The target is guanine nucleotide exchange factor MSS4 homolog.

Target sequence: MTEEADFSEQITDGKNKSNVRCQFCNCLMLKAQEGTYNQEEVDVPLMTQKQDRTADSLNSEPLKDFWLVKDMMTFENIGFSNTVDGRKFLVCADCERGPVGYHDLSTRHCYLALKRVVHKDT

Starting nanobody (numbered sequentially, not by an antibody scheme): QVQLVESGGGLAQAGGSLRLSCAASGRTSSLKAMAWFRQPPGKEREFVAAGLTLDGGTYYADSVKGRFTISRDNAKNTVYLQMNSLKPEDTAVYYCAASRSLGVFRARHYAYWGQGTQVTVSS

Modelled complex:
């Protein structure tokens, strides 16, 4: 029986309580209170594969918990992979590991997956 | 092994226009982004606009959206910044930058920099 992840301890007034950091190099990606919690199921490529423009759903997993960031200049650290189907996948710009989320080219909004990052102030 | 040369700066009146150019030479085939940053007097260098090499995506700082347009001539390895509706706050040294990495919005993600061109907007 699959149990849904509970991120309620990471959310204050709909926003990230803590700083958001890269799980590999610990660089700061998003400051506290700068992301808006958004729940929508989206297939995101697995982190164990090389990112390119041809990722497909067979190498993806469904994720549903995201920090919505409407202006990508808000990130302290974010990078882009190649475009796939109207989206760019997000990576840590310092270590280039990812994807940690996606950027919707039509809305220009960014979505950072809570499962792909760490939440800690230091 | 990438050289960036800016041109087109100068003096403009508020409400006027300028067009900056940045010619890239050397080992340019693996560049992933070219961008403009600016350094206003007494302030840190800040992001202005970027163009991604592969898909042509463009990104702008909020302070210049709707007024500035970045464009690229791939045949000449040159990026341009069309600056319209200029304001005194746009006064700065403008730097062209280029990156081989996936980061776009922070100066530390750019390995190659031009020498800068002065833009002065008088009221």
């Amino acid at each position: 029986m699959t149990e849904e992840a509970d991120f309620s301890e990471q959310i204050t007034d709909g926003k990230n309580k803590s700083n958001v950091r890269c799980q590999f190099c610990n660089c700061l990606m998003l400051k506290a209170q700068e992301g808006t919690y958004n729940q929508e199921e989206v297939d995101v490529p697995l982190m164990t594969q090389k990112q390119d423009r041809t990722a497909d759903s067979l190498n993806s997993e469904p994720l549903k918990d995201f920090w919505l960031v409407k202006d990508m200049m808000t990130f302290e650290n974010i990078g882009f992979s190649n475009t796939v189907d109207g989206r760019k996948f997000l990576v840590c710009a310092d270590c280039e590991r990812g994807p940690v989320g996606y950027h919707d080219l039509s809305t220009r909004h960014c979505y950072l997956a809570l499962k792909r990052v760490v939440h800690k102030d230091t | 092994q990438v050289q960036l040369v800016e041109s087109g700066g100068g003096l403009a009146q508020a409400g006027g226009s300028l067009r900056l150019s940045c010619a890239a030479s050397g080992r340019t085939s693996s560049l992933k982004a070219m961008a403009w940053f600016r350094q206003p007097p007494g302030k840190e260098r800040e992001f202005v606009a970027a163009g991604l090499t592969l898909d042509g995506g463009t990104y702008y700082a909020d302070s210049v959206k709707g007024r500035f347009t970045i464009s690229r001539d791939n045949a000449k390895n040159t990026v341009y910044l069309q600056m319209n509706s200029l304001k005194p706050e746009d006064t700065a040294v403008y730097y062209c930058a280029a990156s081989r990495s996936l980061g776009v919005f922070r100066a530390r993600h750019y390995a190659y920099w031009g020498q800068g061109t002065q833009v002065t907007v008088s009221s």

All structures and binding outcomes here are computed, not measured.

## Mutant 1

Would you expect L52F, G57I and Y110F to destabilise the complex?

Prediction: No, it is likely stabilised.

In the binder's CDR2, Phe52 keeps leucine's contact with target Lys88 and adds target Phe80. Ile57 reaches target Lys88 and Leu105, where glycine had no steady partner. Binder position 110 makes no lasting contact either way, and binder Val104 slips off Phe80. Added hydrophobic packing plausibly helps, though no substitution is tested alone. This mutant becomes the parent.

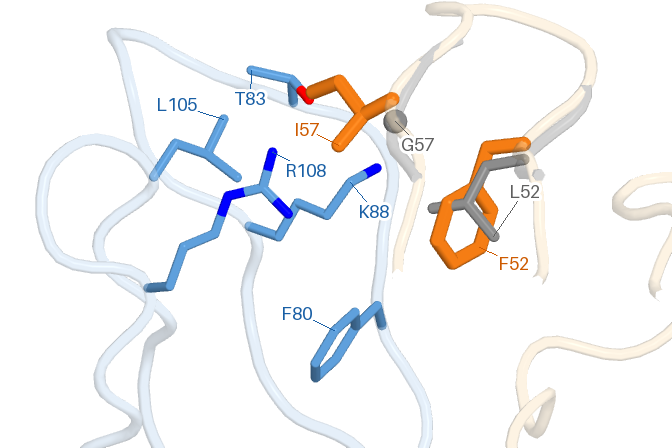
L52F and G57I near target Phe80, Lys88 and Leu105, with old side chains gray, new ones orange and target residues blue. The close-ups each come from a single predicted structure, whose polar contacts are dashed; some don't hold up in repeat predictions, and the text doesn't count them.

## Mutant 2

What would you expect L54Y, Y59N and L102E to do to binding strength?

Prediction: Probably weaken it.

Binder Tyr59 lies against target Met72, Phe80, His103 and Arg108; the smaller asparagine reaches only Met72 and Met73. Binder position 54 trades target Asn82 for Thr83 and Lys88. The pose shifts, and binder Glu102 pairs with Lys88 while binder Asp55 loses its bonds to Lys88 and Thr83, suggesting competition between the acids.

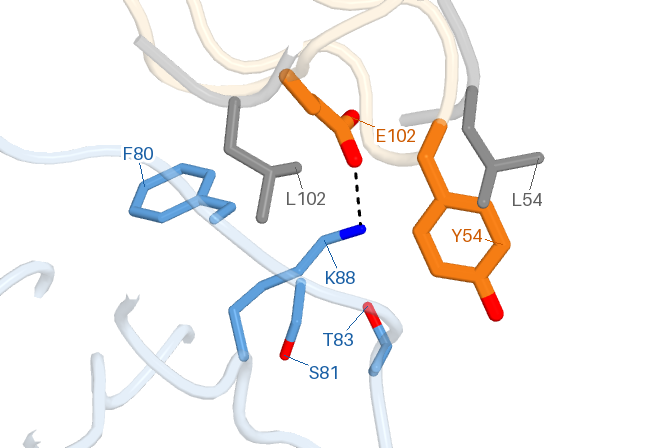
L102E and L54Y near target Phe80, Thr83 and Lys88, with the old binder overlaid on the new pose.

## Mutant 3

Gain, loss or no change from L102F and R108I?

Prediction: Loss.

In CDR3, Phe102 preserves leucine's backbone hydrogen bonds to target Phe80 and Glu96, so the ring seems to fit. Binder Ile108, however, cannot replace arginine's salt bridge to target Asp94, which may be the greater cost.

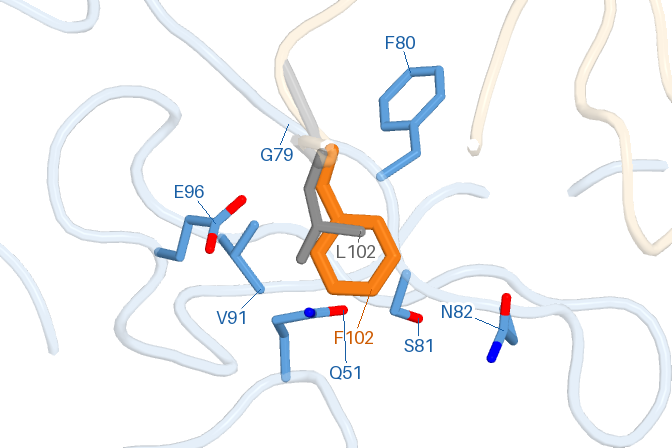
L102F near target Gly79, Phe80, Val91 and Glu96.

## Mutant 4

What is the expected effect of D55S, L102R and H109F on binding?

Prediction: Expected to diminish it greatly.

Binder Ser55 loses aspartate's bonds to target Thr83 and Lys88, and binder Phe109 cannot supply histidine's hydrogen bond to target Asp94. Binder Arg102 retains leucine's contacts, so the missing polar bonds are likelier culprits, alongside reduced packing by binder Phe52 and Phe105.

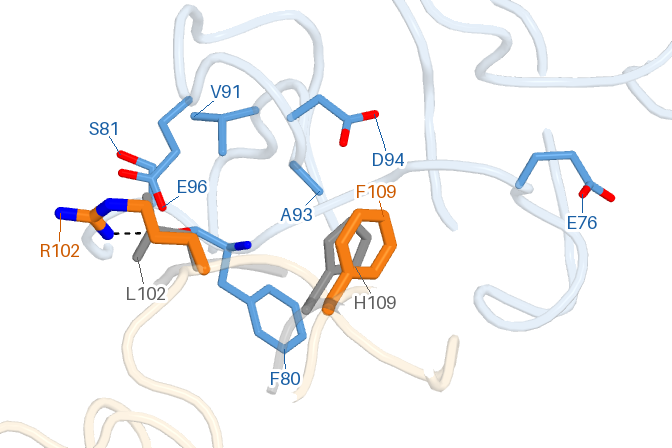
L102R and H109F near target Phe80, Ala93, Asp94 and Glu96.

## Mutant 5

Will K32H, S101H and R106G let the binder engage the target more strongly?

Prediction: No, far less strongly.

In the parent, Arg106 hydrogen-bonds to the backbone of target Met73 and Phe75, while binder Lys32 and Ser101 make little or no contact. Glycine removes that donor and may loosen CDR3. The mutant cannot be placed reliably, so its contacts are unknown.

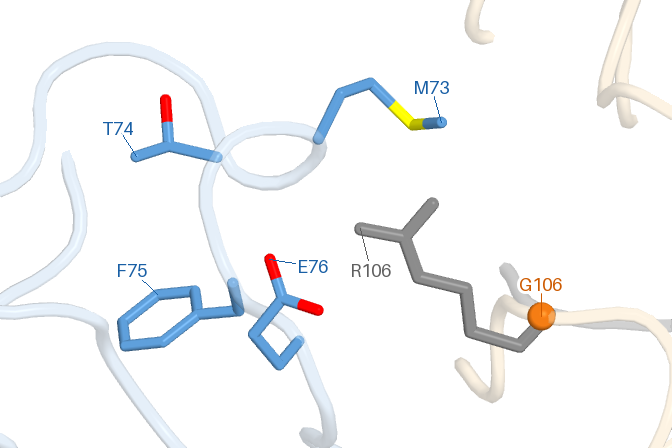
R106G with target Met73, Phe75 and Glu76.

## Mutant 6

Would you expect L102P and V104I to destabilise the complex?

Prediction: No, it is likely stabilised.

Binder Pro102 keeps the backbone hydrogen bond with target Phe80 and rests against target Gly79, Val91 and Glu96. Binder Ile104, one carbon larger than valine, now reaches Phe80, although binder Tyr59 and Phe105 leave it. Proline may stiffen CDR3 in a suitable shape, and isoleucine may fill the space better. Both pass into the new parent.

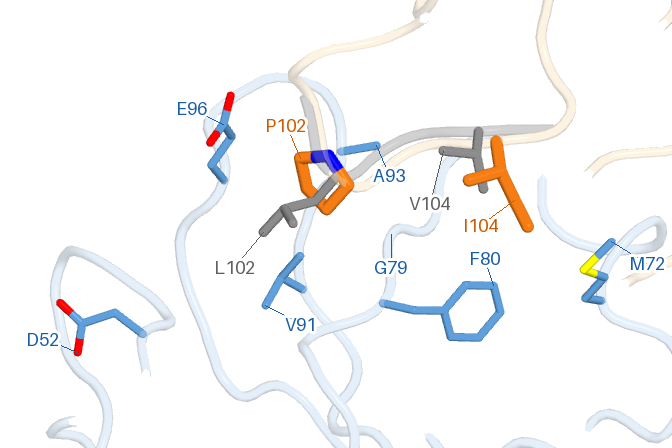
L102P and V104I near target Gly79, Phe80, Val91 and Glu96.

## Mutant 7

What would you expect P102N, I104R and F105Q to do to binding strength?

Prediction: Probably weaken it sharply.

The parent's three CDR3 side chains cover a largely nonpolar surface, with binder Phe105 touching target Met72, Met73, Phe75 and Ile78. Polar or charged replacements are presumably costly to bury there, though no dependable pose emerges to confirm this.

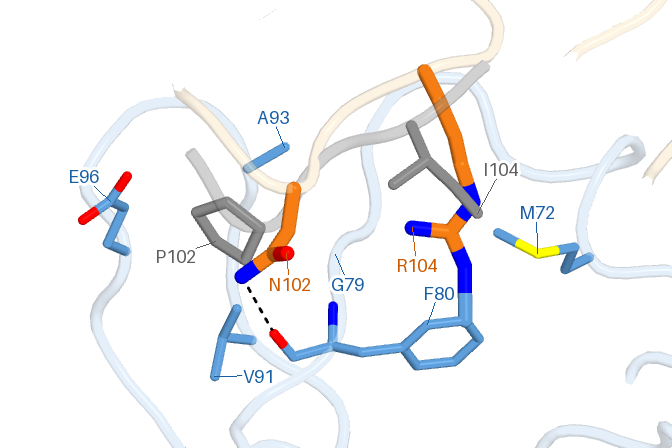
P102N and I104R with target Met72, Phe80 and Val91.

## Mutant 8

Gain, loss or no change from P102K and R106K?

Prediction: A large loss.

Binder Lys102 keeps proline's contacts. Binder Lys106 merely rests against target Glu76, whereas arginine's branched tip hydrogen-bonds to the backbone of Met73, Phe75 and Glu76. Binder Ile104 also leaves target Phe80, and binder His109 switches from target Asp94 to Asn77. The cost may be spread across the loop.

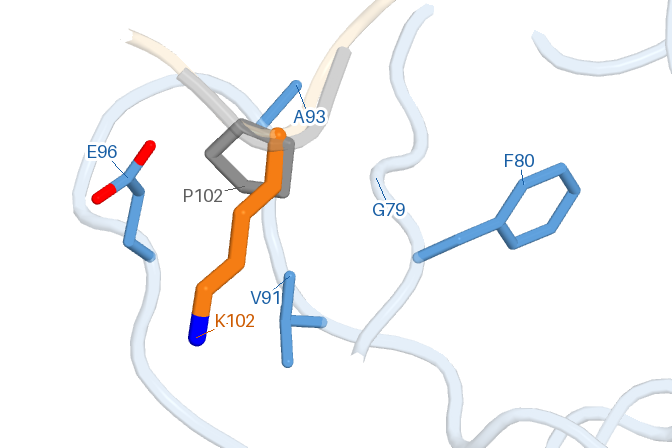
P102K near target Gly79, Phe80, Val91 and Glu96.

## Mutant 9

What is the expected effect of T58D and P102D on binding?

Prediction: Expected to diminish it greatly.

Binder position 58 keeps its backbone hydrogen bond to target Arg108. Binder Asp102 gives up target Gly79, Val91 and Glu96 and forms a salt bridge with Lys88. As in mutant 2, binder Phe52 loses Lys88 and binder Asp55 loses target Thr83, suggesting that an acid at 102 disturbs CDR2.

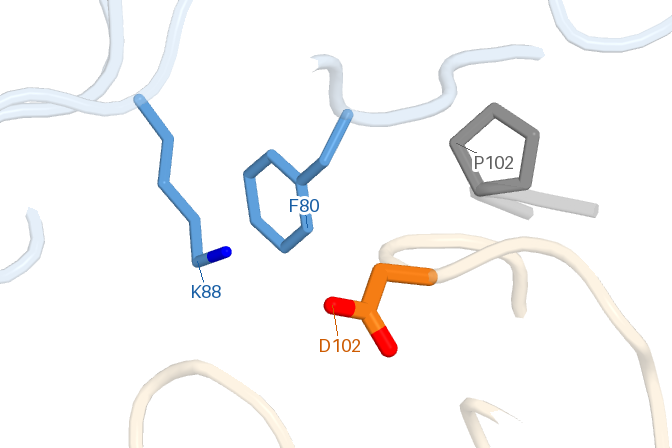
P102D near target Phe80 and Lys88, with the old binder overlaid on the new pose.

## Mutant 10

Will L54A, P102N and R106K let the binder engage the target more strongly?

Prediction: No, less strongly.

Binder Ala54 only grazes target Asn82, which leucine packs against. Binder Asn102 holds target Phe80 but loses proline's other partners, and binder Lys106 keeps only the backbone bond to target Phe75. Any of these reductions could contribute.

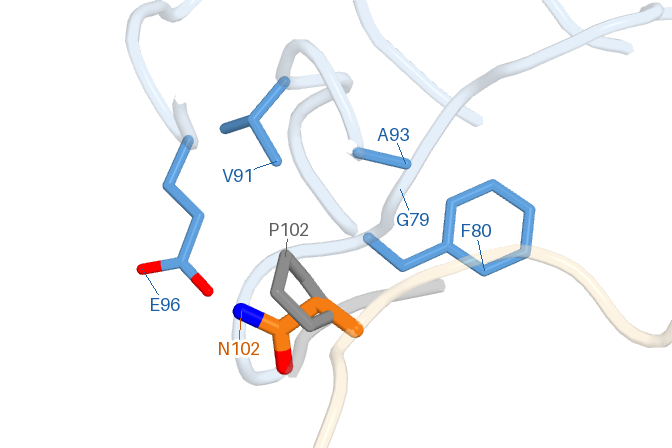
P102N near target Gly79, Phe80 and Val91.

## Mutant 11

Would you expect L54T and G103L to destabilise the complex?

Prediction: Yes, it is likely much destabilised.

Binder Thr54 largely loses target Asn82. Binder Leu103 packs against target Ala93, which glycine only brushes, but neighbouring Pro102 leaves target Val91. These modest changes do not readily explain so large a drop.

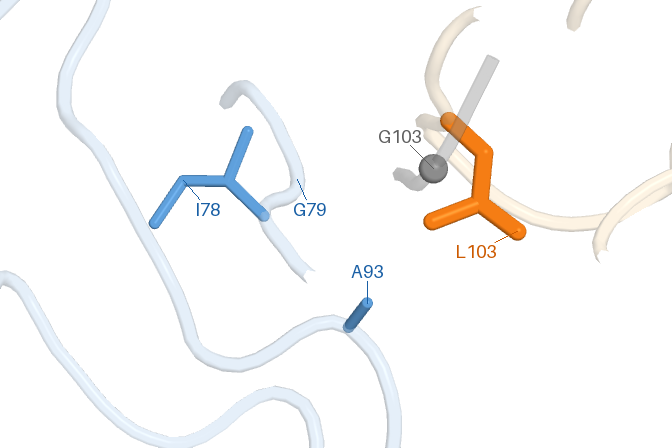
G103L near target Ile78, Gly79 and Ala93.

## Mutant 12

What would you expect F105V, R106H and H109K to do to binding strength?

Prediction: Probably weaken it severely.

In the parent, Phe105 covers the patch around target Met72 and Met73, Arg106 bonds to the target backbone, and His109 bonds to target Asp94. Valine and histidine may be too short for the first two roles, but the modelled placement is too uncertain to tell.

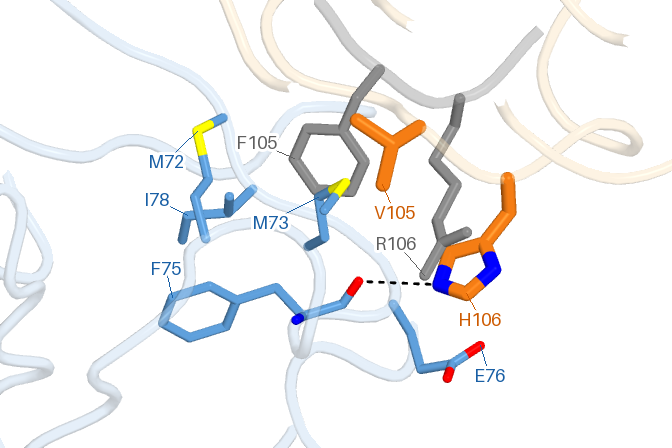
R106H and F105V with target Met72, Met73, Phe75 and Glu76.

## Mutant 13

Gain, loss or no change from G103V and I104Y?

Prediction: A large loss.

Binder Val103 adds bulk but hardly meets the target, and Tyr104 loses isoleucine's packing against target Phe80. The salt bridge from binder Arg108 to target Asp94 also disappears. Despite new contacts elsewhere, these larger side chains may fit the loop poorly.

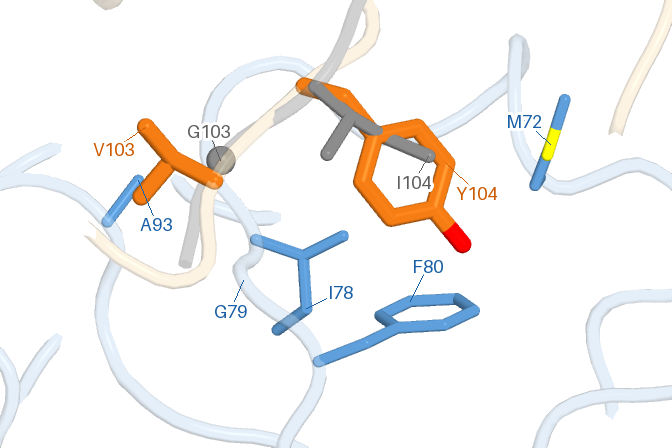
I104Y and G103V near target Ile78, Gly79 and Phe80.

## Mutant 14

What is the expected effect of P102I, G103L and F105P on binding?

Prediction: Expected to diminish it greatly.

Binder Pro105 retains target Met72 and Met73 but lacks phenylalanine's reach to Phe75 and Ile78. Binder Ile102 touches only target Phe80, and binder Phe52 and Tyr59 lose some packing. These losses apparently outweigh new contacts from binder Leu103 to target Ala93 and from binder Ile104 to target Phe75 and Ile78.

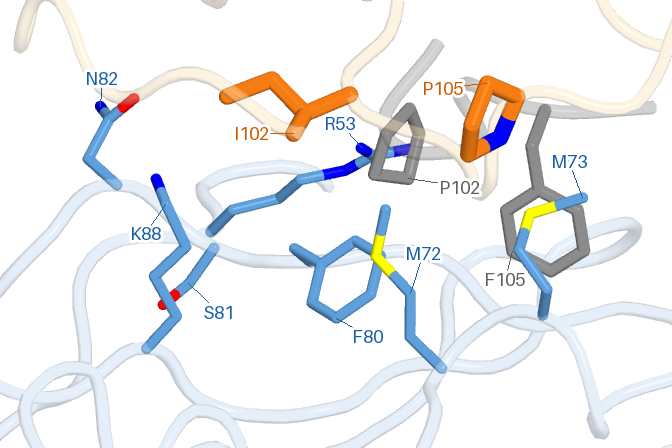
P102I and F105P near target Met72, Met73 and Phe80.

## Mutant 15

Will A33V, G103L and R106K let the binder engage the target more strongly?

Prediction: Yes, more strongly.

Binder Leu103 meets target Ala93, while Lys106 packs against target Met73 and keeps only that backbone bond. Binder Pro102 loses some packing, but Ile104 gains target Met73, Asn77 and a backbone hydrogen bond with Ile78. Position 33, in CDR1, has no steady contact before or after.

G103L and R106K each appear in poorer mutants, so the benefit seems to depend on this combination, perhaps through a reseated CDR3. All three substitutions are kept.

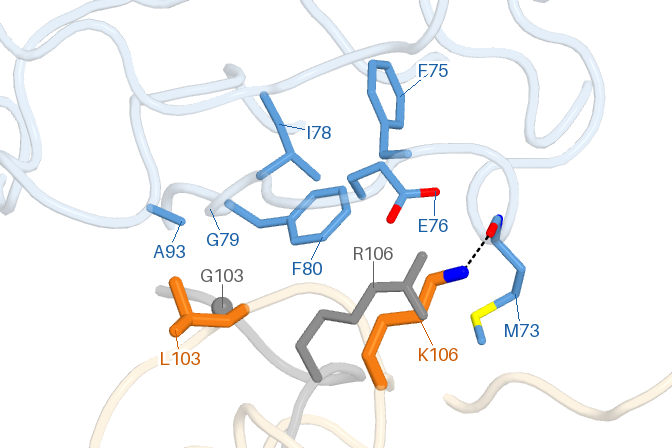
R106K and G103L near target Met73, Ile78 and Ala93.

## What the target wants

Mutant 15 is the best design, predicted to bind far better than the start. It carries A33V, L52F, G57I, L102P, G103L, V104I, R106K and Y110F.

Final sequence: QVQLVESGGGLAQAGGSLRLSCAASGRTSSLKVMAWFRQPPGKEREFVAAGFTLDGITYYADSVKGRFTISRDNAKNTVYLQMNSLKPEDTAVYYCAASRSPLIFKARHFAYWGQGTQVTVSS

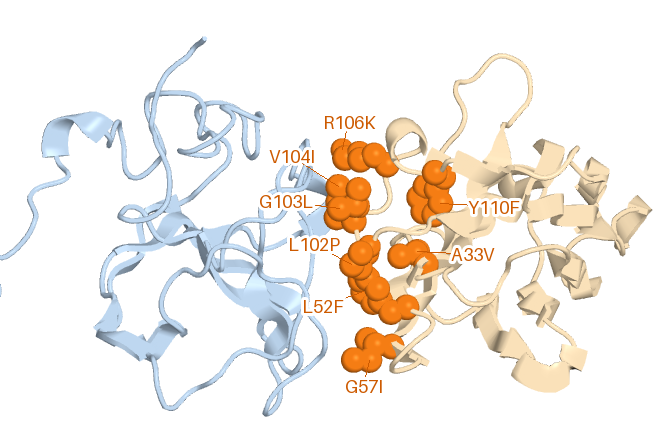
The final complex, with the target pale blue, the binder pale orange and side chains that differ from the start as orange spheres.

The predictions favor a hydrophobic CDR3 anchored by backbone hydrogen bonds to target Phe80 and Ile78. Binder Pro102 and Ile104 supply those bonds, while Ile104 and Phe105 cover target Met72 and Met73. Beside them, the favored binder has a basic donor at 106 for the target backbone, Arg108 for a target acid (Glu76 or Asp94), and His109 for target Asn77 or Asp94.

In CDR2, the predictions favor aromatic Phe52 and Tyr59, nonpolar Leu54 and Ile57, and acidic Asp55 facing target Thr83 and Lys88.

Although every substitution is judged in company with others, the predictions argue against charge at binder position 102, arginine or tyrosine at 104, replacing Phe105, and removing the flanking polar bonds. Leu103 and Lys106 are favored only together with Val33, so neither should be assumed to help alone.